# Design review: a minibinder against a YbjN domain-containing protein

Target, a YbjN domain-containing protein or one domain of it: MPDAEAGSDALGPFEAPEPADPDTSRLLRDFVGRSGYEAGSSGHGWRILVPMRLDRRQAVYFGQAGTDTEGRPIVSLVSVCGPASDRDARVLLKLNARSVDGHFAIKVLRGEEYFVVIRNLTADSLANLDAGGLVRRIAESADCLEDRLSRGLDLY

Starting design, a helical minibinder of 93 residues: SEEEAIRRARRYAKLGSDAFVGGDDEEAERQENELEEVLQRLFGSGSAAELVERIRRLLASSAGLSPSRRALLAAALFAALNLRVVRRWLARQ

The site on the target spans strands bearing Q58, V80, L109, E112 and Y114, loops bearing P83 and R110, and a helix bearing E146. It mixes nonpolar surface with charges of both signs.

In the starting design, binder helix 1 lays F20 against target R110 and Y114, and V21 against target V80, L109 and Y114. From the same helix, R10 forms a salt bridge with target E146 and K14 hydrogen-bonds to target Q58. Binder D25, on helix 2, pairs with target R110. Helix 4 sets F78, N82 and R88 against target E146, P83 and E112, respectively.

All structures and effects on binding here are a computational model's plausible estimates, and none is measured. Each variant is made from and compared with the reference, the best design up to that point. Mutations are always in the binder, and target residues are labelled as such.

## The faces of helices 1 and 4

For mutant K14→R/F78→V/W89→F, predicted binding is greatly diminished. In the reference, K14 bonds to target Q58 and F78 leans on target E146, while W89 has no lasting partner. The variant cannot be placed reliably on the target, so there are no new contacts to inspect, and the loss cannot be assigned to one mutation.

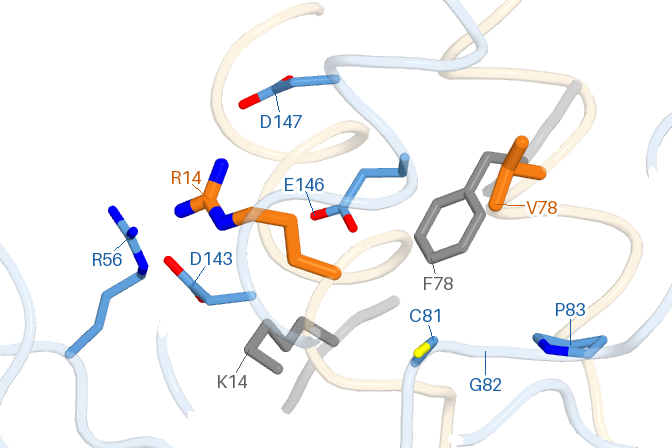
F78→V and K14→R laid onto the reference pose near target R56, P83 and E146, with old side chains gray, new ones orange and target residues blue. These views use one predicted model apiece and draw its polar contacts as dashes; some don't hold up in repeat predictions, and the text doesn't count them.

The outcome of R10→G/V21→K/F78→P is a large predicted loss of binding. Again no dependable pose emerges. Glycine removes the side chain that pairs with target E146, lysine brings a charge to the nonpolar patch at target V80 and L109, and proline is likely to disturb helix 4. Any of these could contribute.

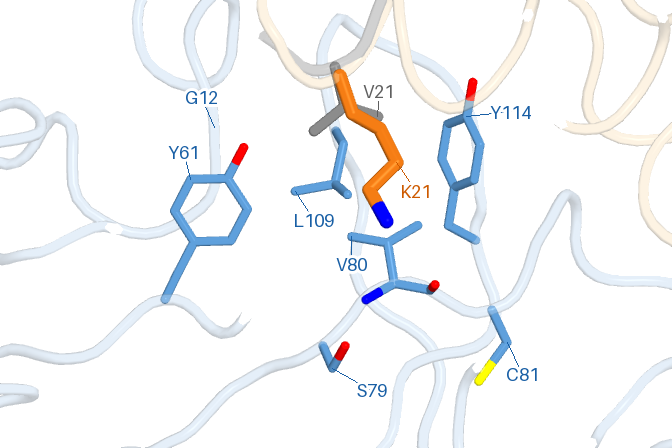
V21→K laid onto the reference pose near target V80, L109 and Y114.

With F20→V, predicted binding comes out far weaker than for the reference. F20 rests against target R110 and Y114, and its backbone hydrogen-bonds to that arginine. With valine the binder finds no clear placement, which suggests that the interface depends on the reach and flat face of the ring. The starting design remains the reference.

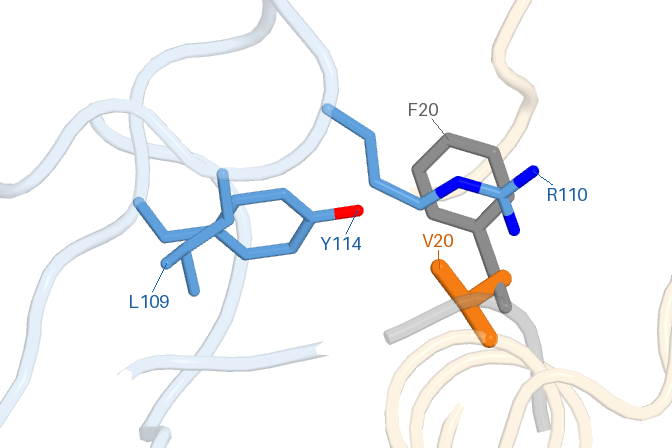
F20→V laid onto the reference pose beside target L109, R110 and Y114.

For mutant G22→A, predicted binding is greatly enhanced. Glycine grazes target L11 and Y61, and alanine only grazes target R47 and Y61, so direct contact explains little. The pose shifts, bringing binder K14 against target E146, A74 against target G152 and F78 against target P83, while R10 loses its salt bridge. Alanine may steady helix 1 and reseat the binder. This variant becomes the reference.

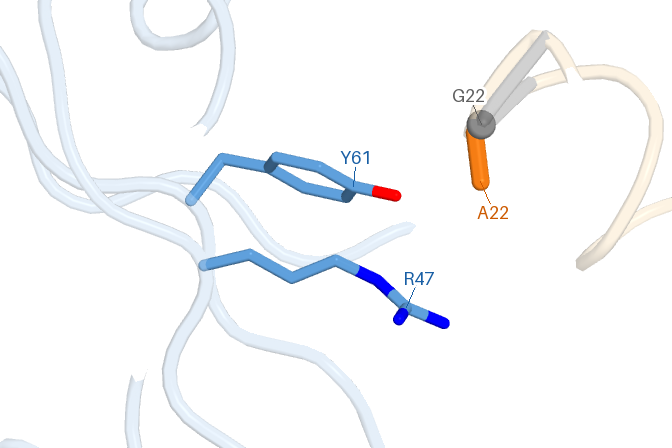
G22→A beside target R47 and Y61.

## Around target P83, E112 and Y61

The outcome of L81→R is no real change in predicted binding. Leucine brushes target P83, and arginine extends that faint contact to target A84 and S85 without forming a steady bond. Elsewhere, binder F20 parts from target Y114 and binder R84 from target E112. The mutation is not carried into the next variant.

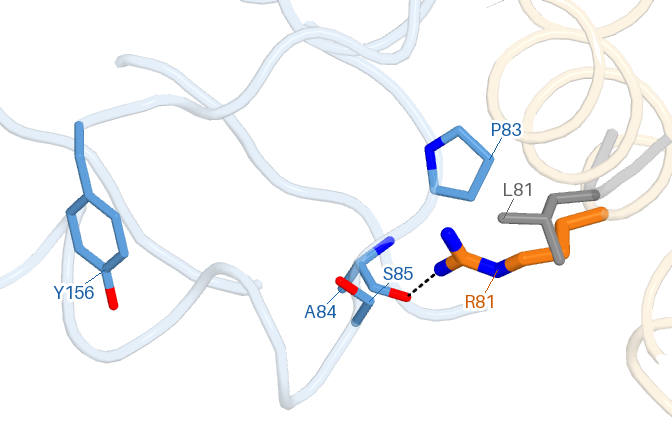
L81→R near target P83, A84 and S85.

With F78→V, modelled binding comes out weaker than for the reference. The phenyl ring spans target P83, L149 and S150, whereas valine only skims target S85 and D88. In the shifted pose, binder R7 approaches target R151 and binder R11 approaches target R56, pairing like charges. The ring probably anchors helix 4 between the target's loop and helix.

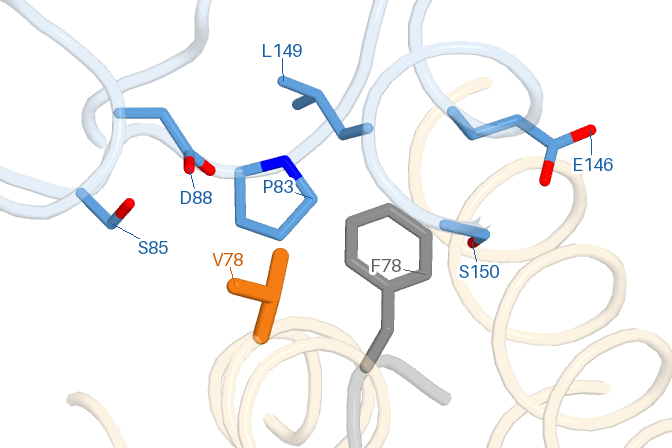
F78→V among target P83, S85, D88, L149 and S150.

For mutant V52→I/V85→M/L90→R, predicted binding is diminished. Positions 52 and 90 have no stable target contact before or after. Methionine, unlike the valine it replaces, reaches target P83, E112 and Y114, and binder W89 engages target R110. However, binder R84 and R87 both let go of target E112. That trade may be unfavorable, or the cost may lie in the mutations away from the interface.

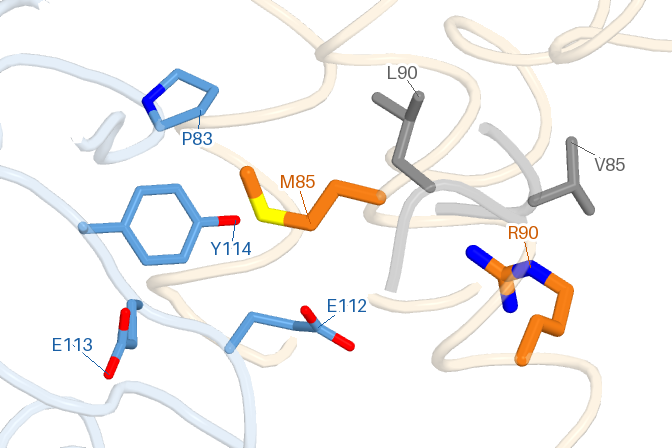
V85→M and L90→R with target P83, E112 and Y114, the old binder laid onto the new pose.

The outcome of A22→I/V52→N is a predicted loss of binding. Isoleucine presses against target Y61 and V80, where alanine makes only light contact near Y61, and the binder adopts a different pose. Position 52 still has no steady target partner. The branched side chain may be too bulky for the old arrangement, though a polar asparagine could also unsettle helix 3.

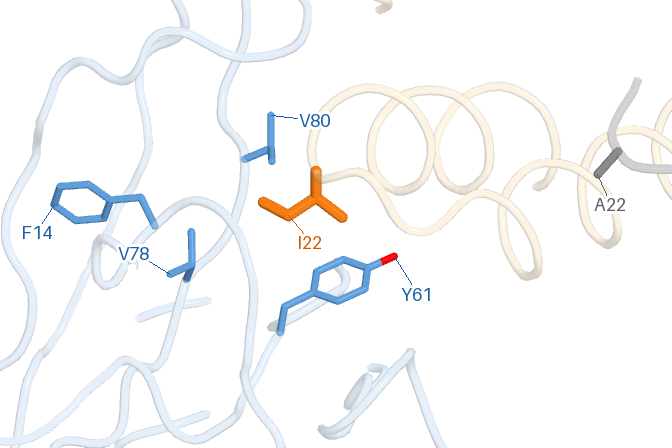
A22→I near target Y61 and V80, the old binder laid onto the new pose.

With R87→M, computed binding comes out weaker than for the reference. Binder R87 lies against target E112 and forms a salt bridge with it. Methionine keeps much of the length but none of the charge, holds no target contact, and leaves the binder in a different pose. The charge pair appears to help orient helix 4 in this reference.

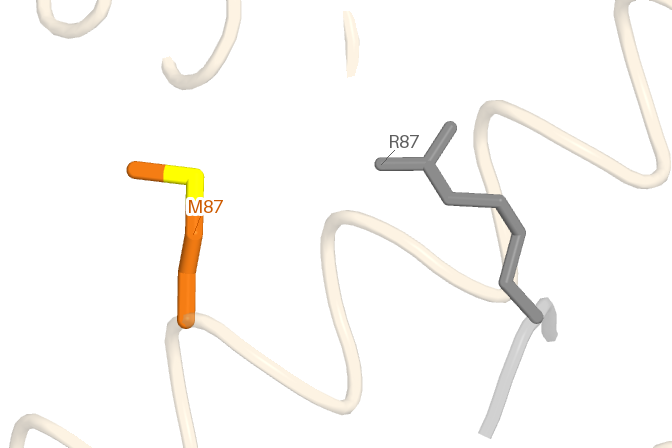
R87→M, the old binder laid onto the new pose, with no target residue near enough to draw.

## Target loops at G152, R110 and P83

The outcome of A74→F is essentially unchanged predicted binding. Alanine touches target G152, and the ring adds target R87 and R151. Binder R10 regains its salt bridge with target E146, but F20 loses target Y114. Position 74 seems to have room for bulk without profiting from it, and the reference keeps alanine.

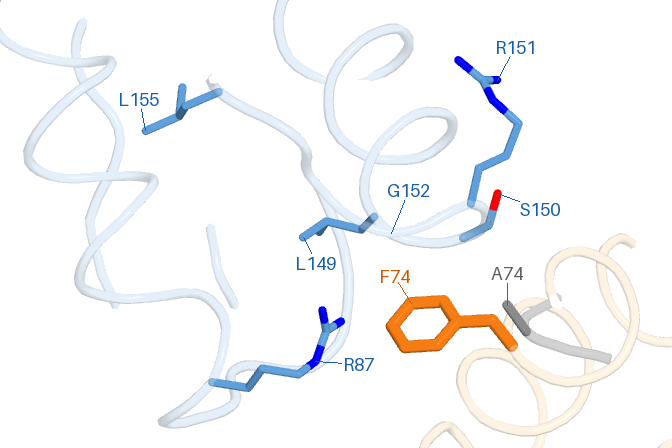
A74→F beside target R87, R151 and G152.

With F20→Y/R56→S/L81→D, predicted binding comes out far weaker than for the reference. Tyrosine adds a hydrogen bond to target R110 but gives up phenylalanine's contact with target E112 and Y114. Aspartate loses leucine's light touch on target P83, and binder position 56 stays out of contact. The pose shifts, separating V21 from target Y61 and F78 from target P83. A new salt bridge from binder R11 to target D55 apparently does not compensate, and the share of each mutation is unresolved.

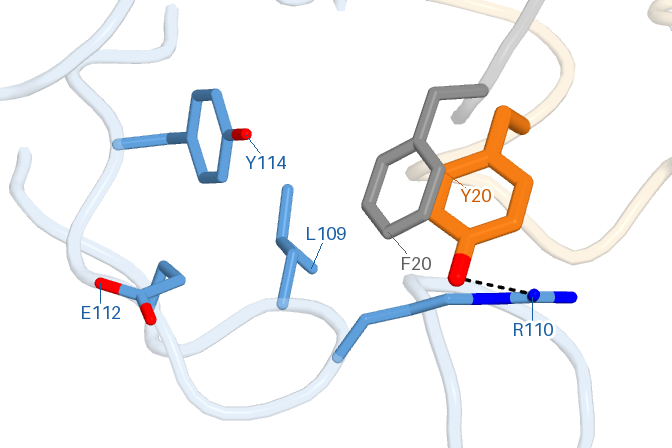
F20→Y among target L109, R110, E112 and Y114.

For mutant L81→W, modelled binding is diminished. Tryptophan sits more fully on target P83 than leucine does, but the pose moves. Binder W89 gains target R110, while binder F20, R84 and R87 lose interactions with target E112. The closer local fit seems to come at the expense of the neighboring surface.

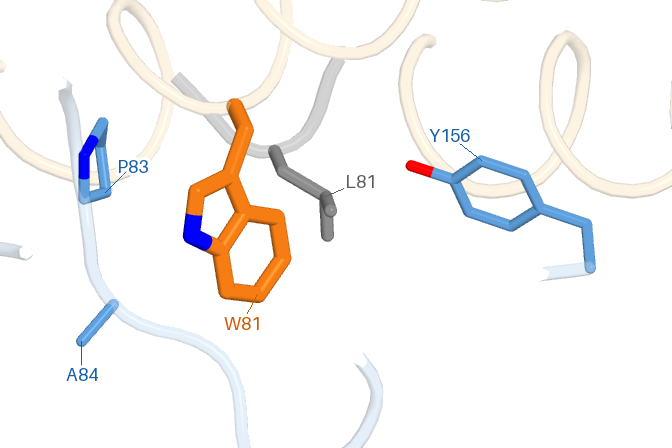
L81→W near target P83, A84 and Y156.

## The target backbone from V80 to A84

The outcome of S17→K is a predicted gain in binding. Serine scarcely reaches target Y114. Lysine stretches along target V80 and Y114, hydrogen-bonds to the V80 backbone and forms a salt bridge with target E146, which binder K14 now also pairs with. Lysine probably suits this spot because its hydrocarbon stem covers nonpolar surface while its charged tip finds oxygen partners. The variant becomes the reference.

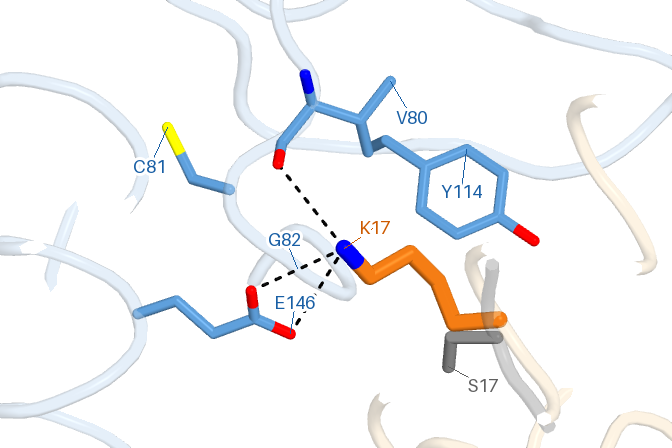
S17→K among target V80, Y114 and E146.

With L81→R/N82→Q, predicted binding comes out stronger than for the reference. Both original residues rest against target P83. Arginine keeps that contact and hydrogen-bonds to the backbone of target P83 and A84, while glutamine instead bonds to target Y114. Binder V85 gains target E112 and Y114, and W89 gains target R110, although F20 and V21 lose some packing. Since L81→R alone is neutral in an earlier background, its value may depend on Q82, K17 or both. Both mutations enter the reference.

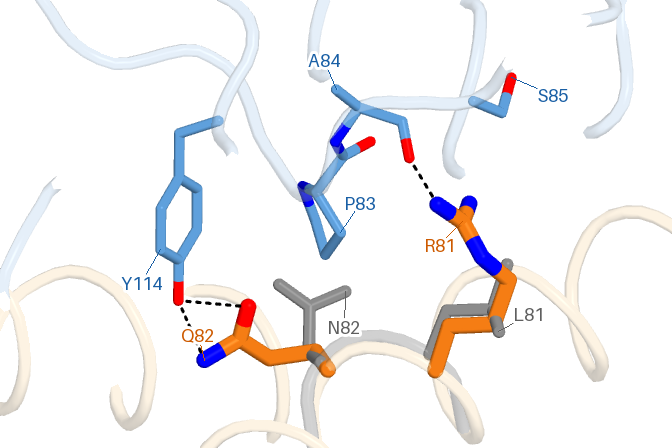
L81→R and N82→Q beside target P83, A84, S85 and Y114.

For mutant F20→I/V21→A, predicted binding is sharply diminished. Isoleucine holds target R110 but loses Y114, and alanine holds target Y61 but loses V80. The salt bridge from binder D25 to target R110 also disappears. The mutations are not separated here, but the result agrees with F20→V in suggesting that this patch needs size and shape as well as nonpolar character.

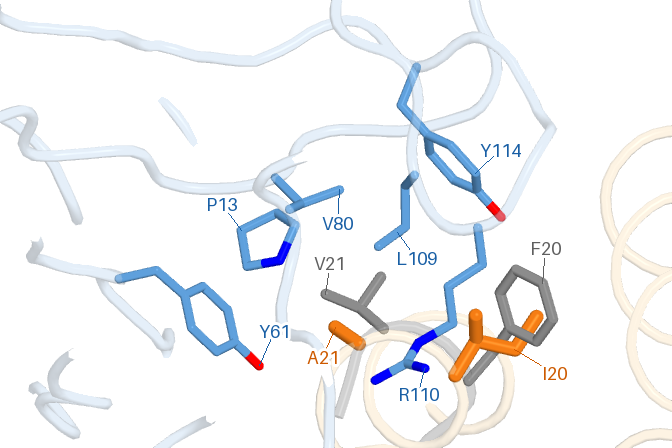
F20→I and V21→A among target Y61, V80, R110 and Y114.

The outcome of R81→L is a loss of computed binding. Leucine's side chain cannot bond to the backbone of target P83 and A84, and it drops out of contact. Binder Q82 loses its bond to target Y114 and V85 leaves target E112 and Y114, though binder R87 recovers its salt bridge. This reversion isolates a contribution from R81, which plausibly holds helix 4 where its neighbors can engage. Arginine stays.

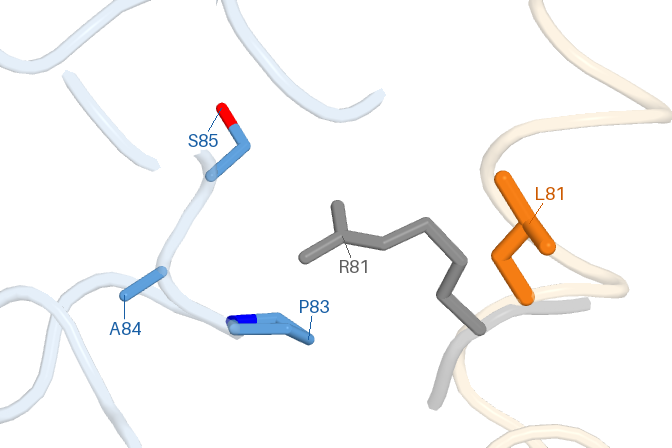
R81→L near target P83, A84 and S85.

## The target strands at R47, A59 and Y61

With A22→W, predicted binding comes out far weaker than for the reference. Where alanine lightly meets target R47 and Y61, tryptophan presses on both and on target F14, S41, S42 and W46. The pose shifts: binder R10 loses its bond to the backbone of target S150, and both R10 and K14 sit close to the like charge of target R56. As with isoleucine, added bulk here probably pushes helix 1 out of place.

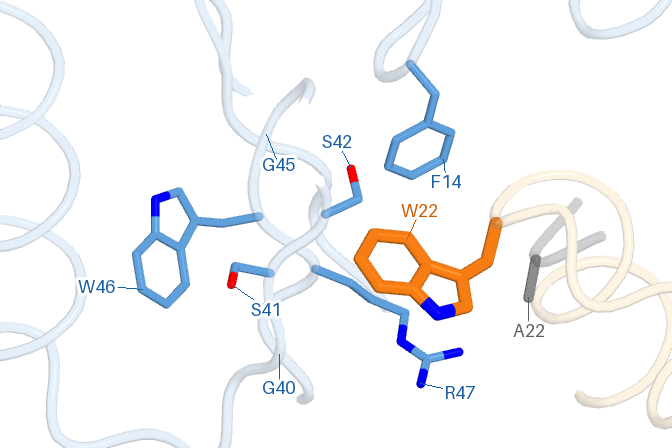
A22→W among target F14, S41, S42, W46 and R47.

For mutant A9→M/D18→E/A74→H, predicted binding is enhanced. D18 lies near the like charge of target E146, whereas the longer glutamate hydrogen-bonds to the backbone of target A59. Histidine keeps alanine's contact with target G152 and adds R151, and position 9 has no steady partner in either form. Binder K14 gains a salt bridge with target D143 as R10 loses one with target D147. Relief of repulsion at position 18 is a plausible cause, but no variant isolates it. All three mutations are kept.

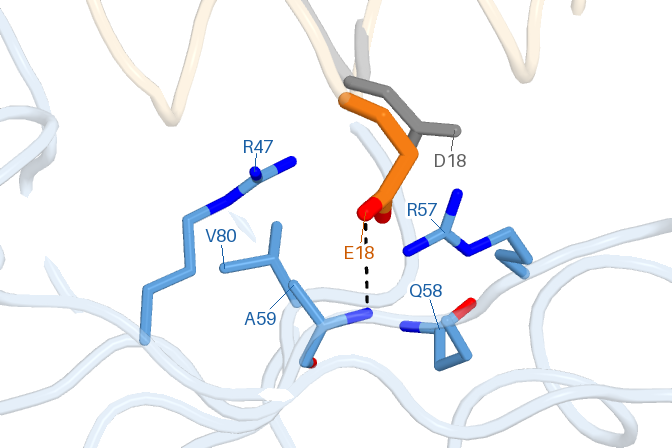
D18→E near target R47, Q58, A59 and V80.

## The whole interface

The best design overall carries A9→M/S17→K/D18→E/G22→A/A74→H/L81→R/N82→Q. Its interface is modelled with confidence, and its predicted binding is far better than that of the starting design.

Final sequence: SEEEAIRRMRRYAKLGKEAFVAGDDEEAERQENELEEVLQRLFGSGSAAELVERIRRLLASSAGLSPSRRALLHAALFAARQLRVVRRWLARQ

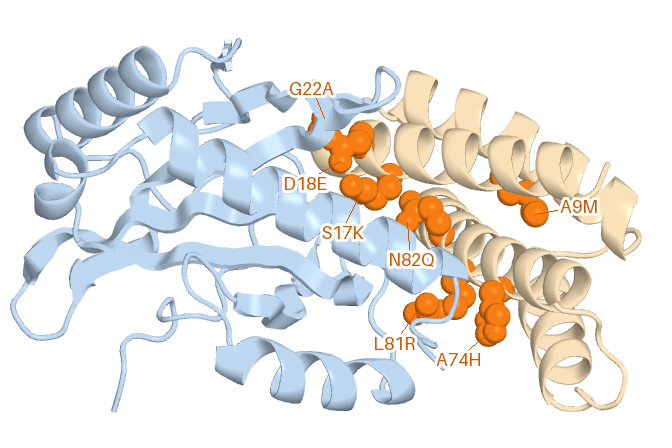
The whole final complex, with the target pale blue, the binder pale orange and side chains that differ from the start as orange spheres.

On binder helix 1, the predictions favor phenylalanine at 20 against target R110 and Y114, a nonpolar residue such as valine at 21 over target Y61 and V80, and alanine at 22 in preference to glycine or a bulky residue. They favor lysine at 17, which reaches both the backbone of target V80 and the charge of target E146. Binder K14 and D25 supply further complementary charges, facing the acidic target helix and target R110.

On helix 4, they favor a large ring at 78 between target P83 and L149, and arginine at 81 bonding to the target loop backbone, in the company of K17 and Q82. Positive charge near target E112 also appears useful, and comes from binder R88 and R92 in the final design. Position 74 tolerates a ring, while M9, E18 and H74 are supported only as a group.

The predictions argue against shrinking the rings at 20 and 78, removing a charged partner of target E112, and placing tryptophan at 22 or 81. At those last two positions, extra local contact comes with a displaced binder and weaker predicted binding.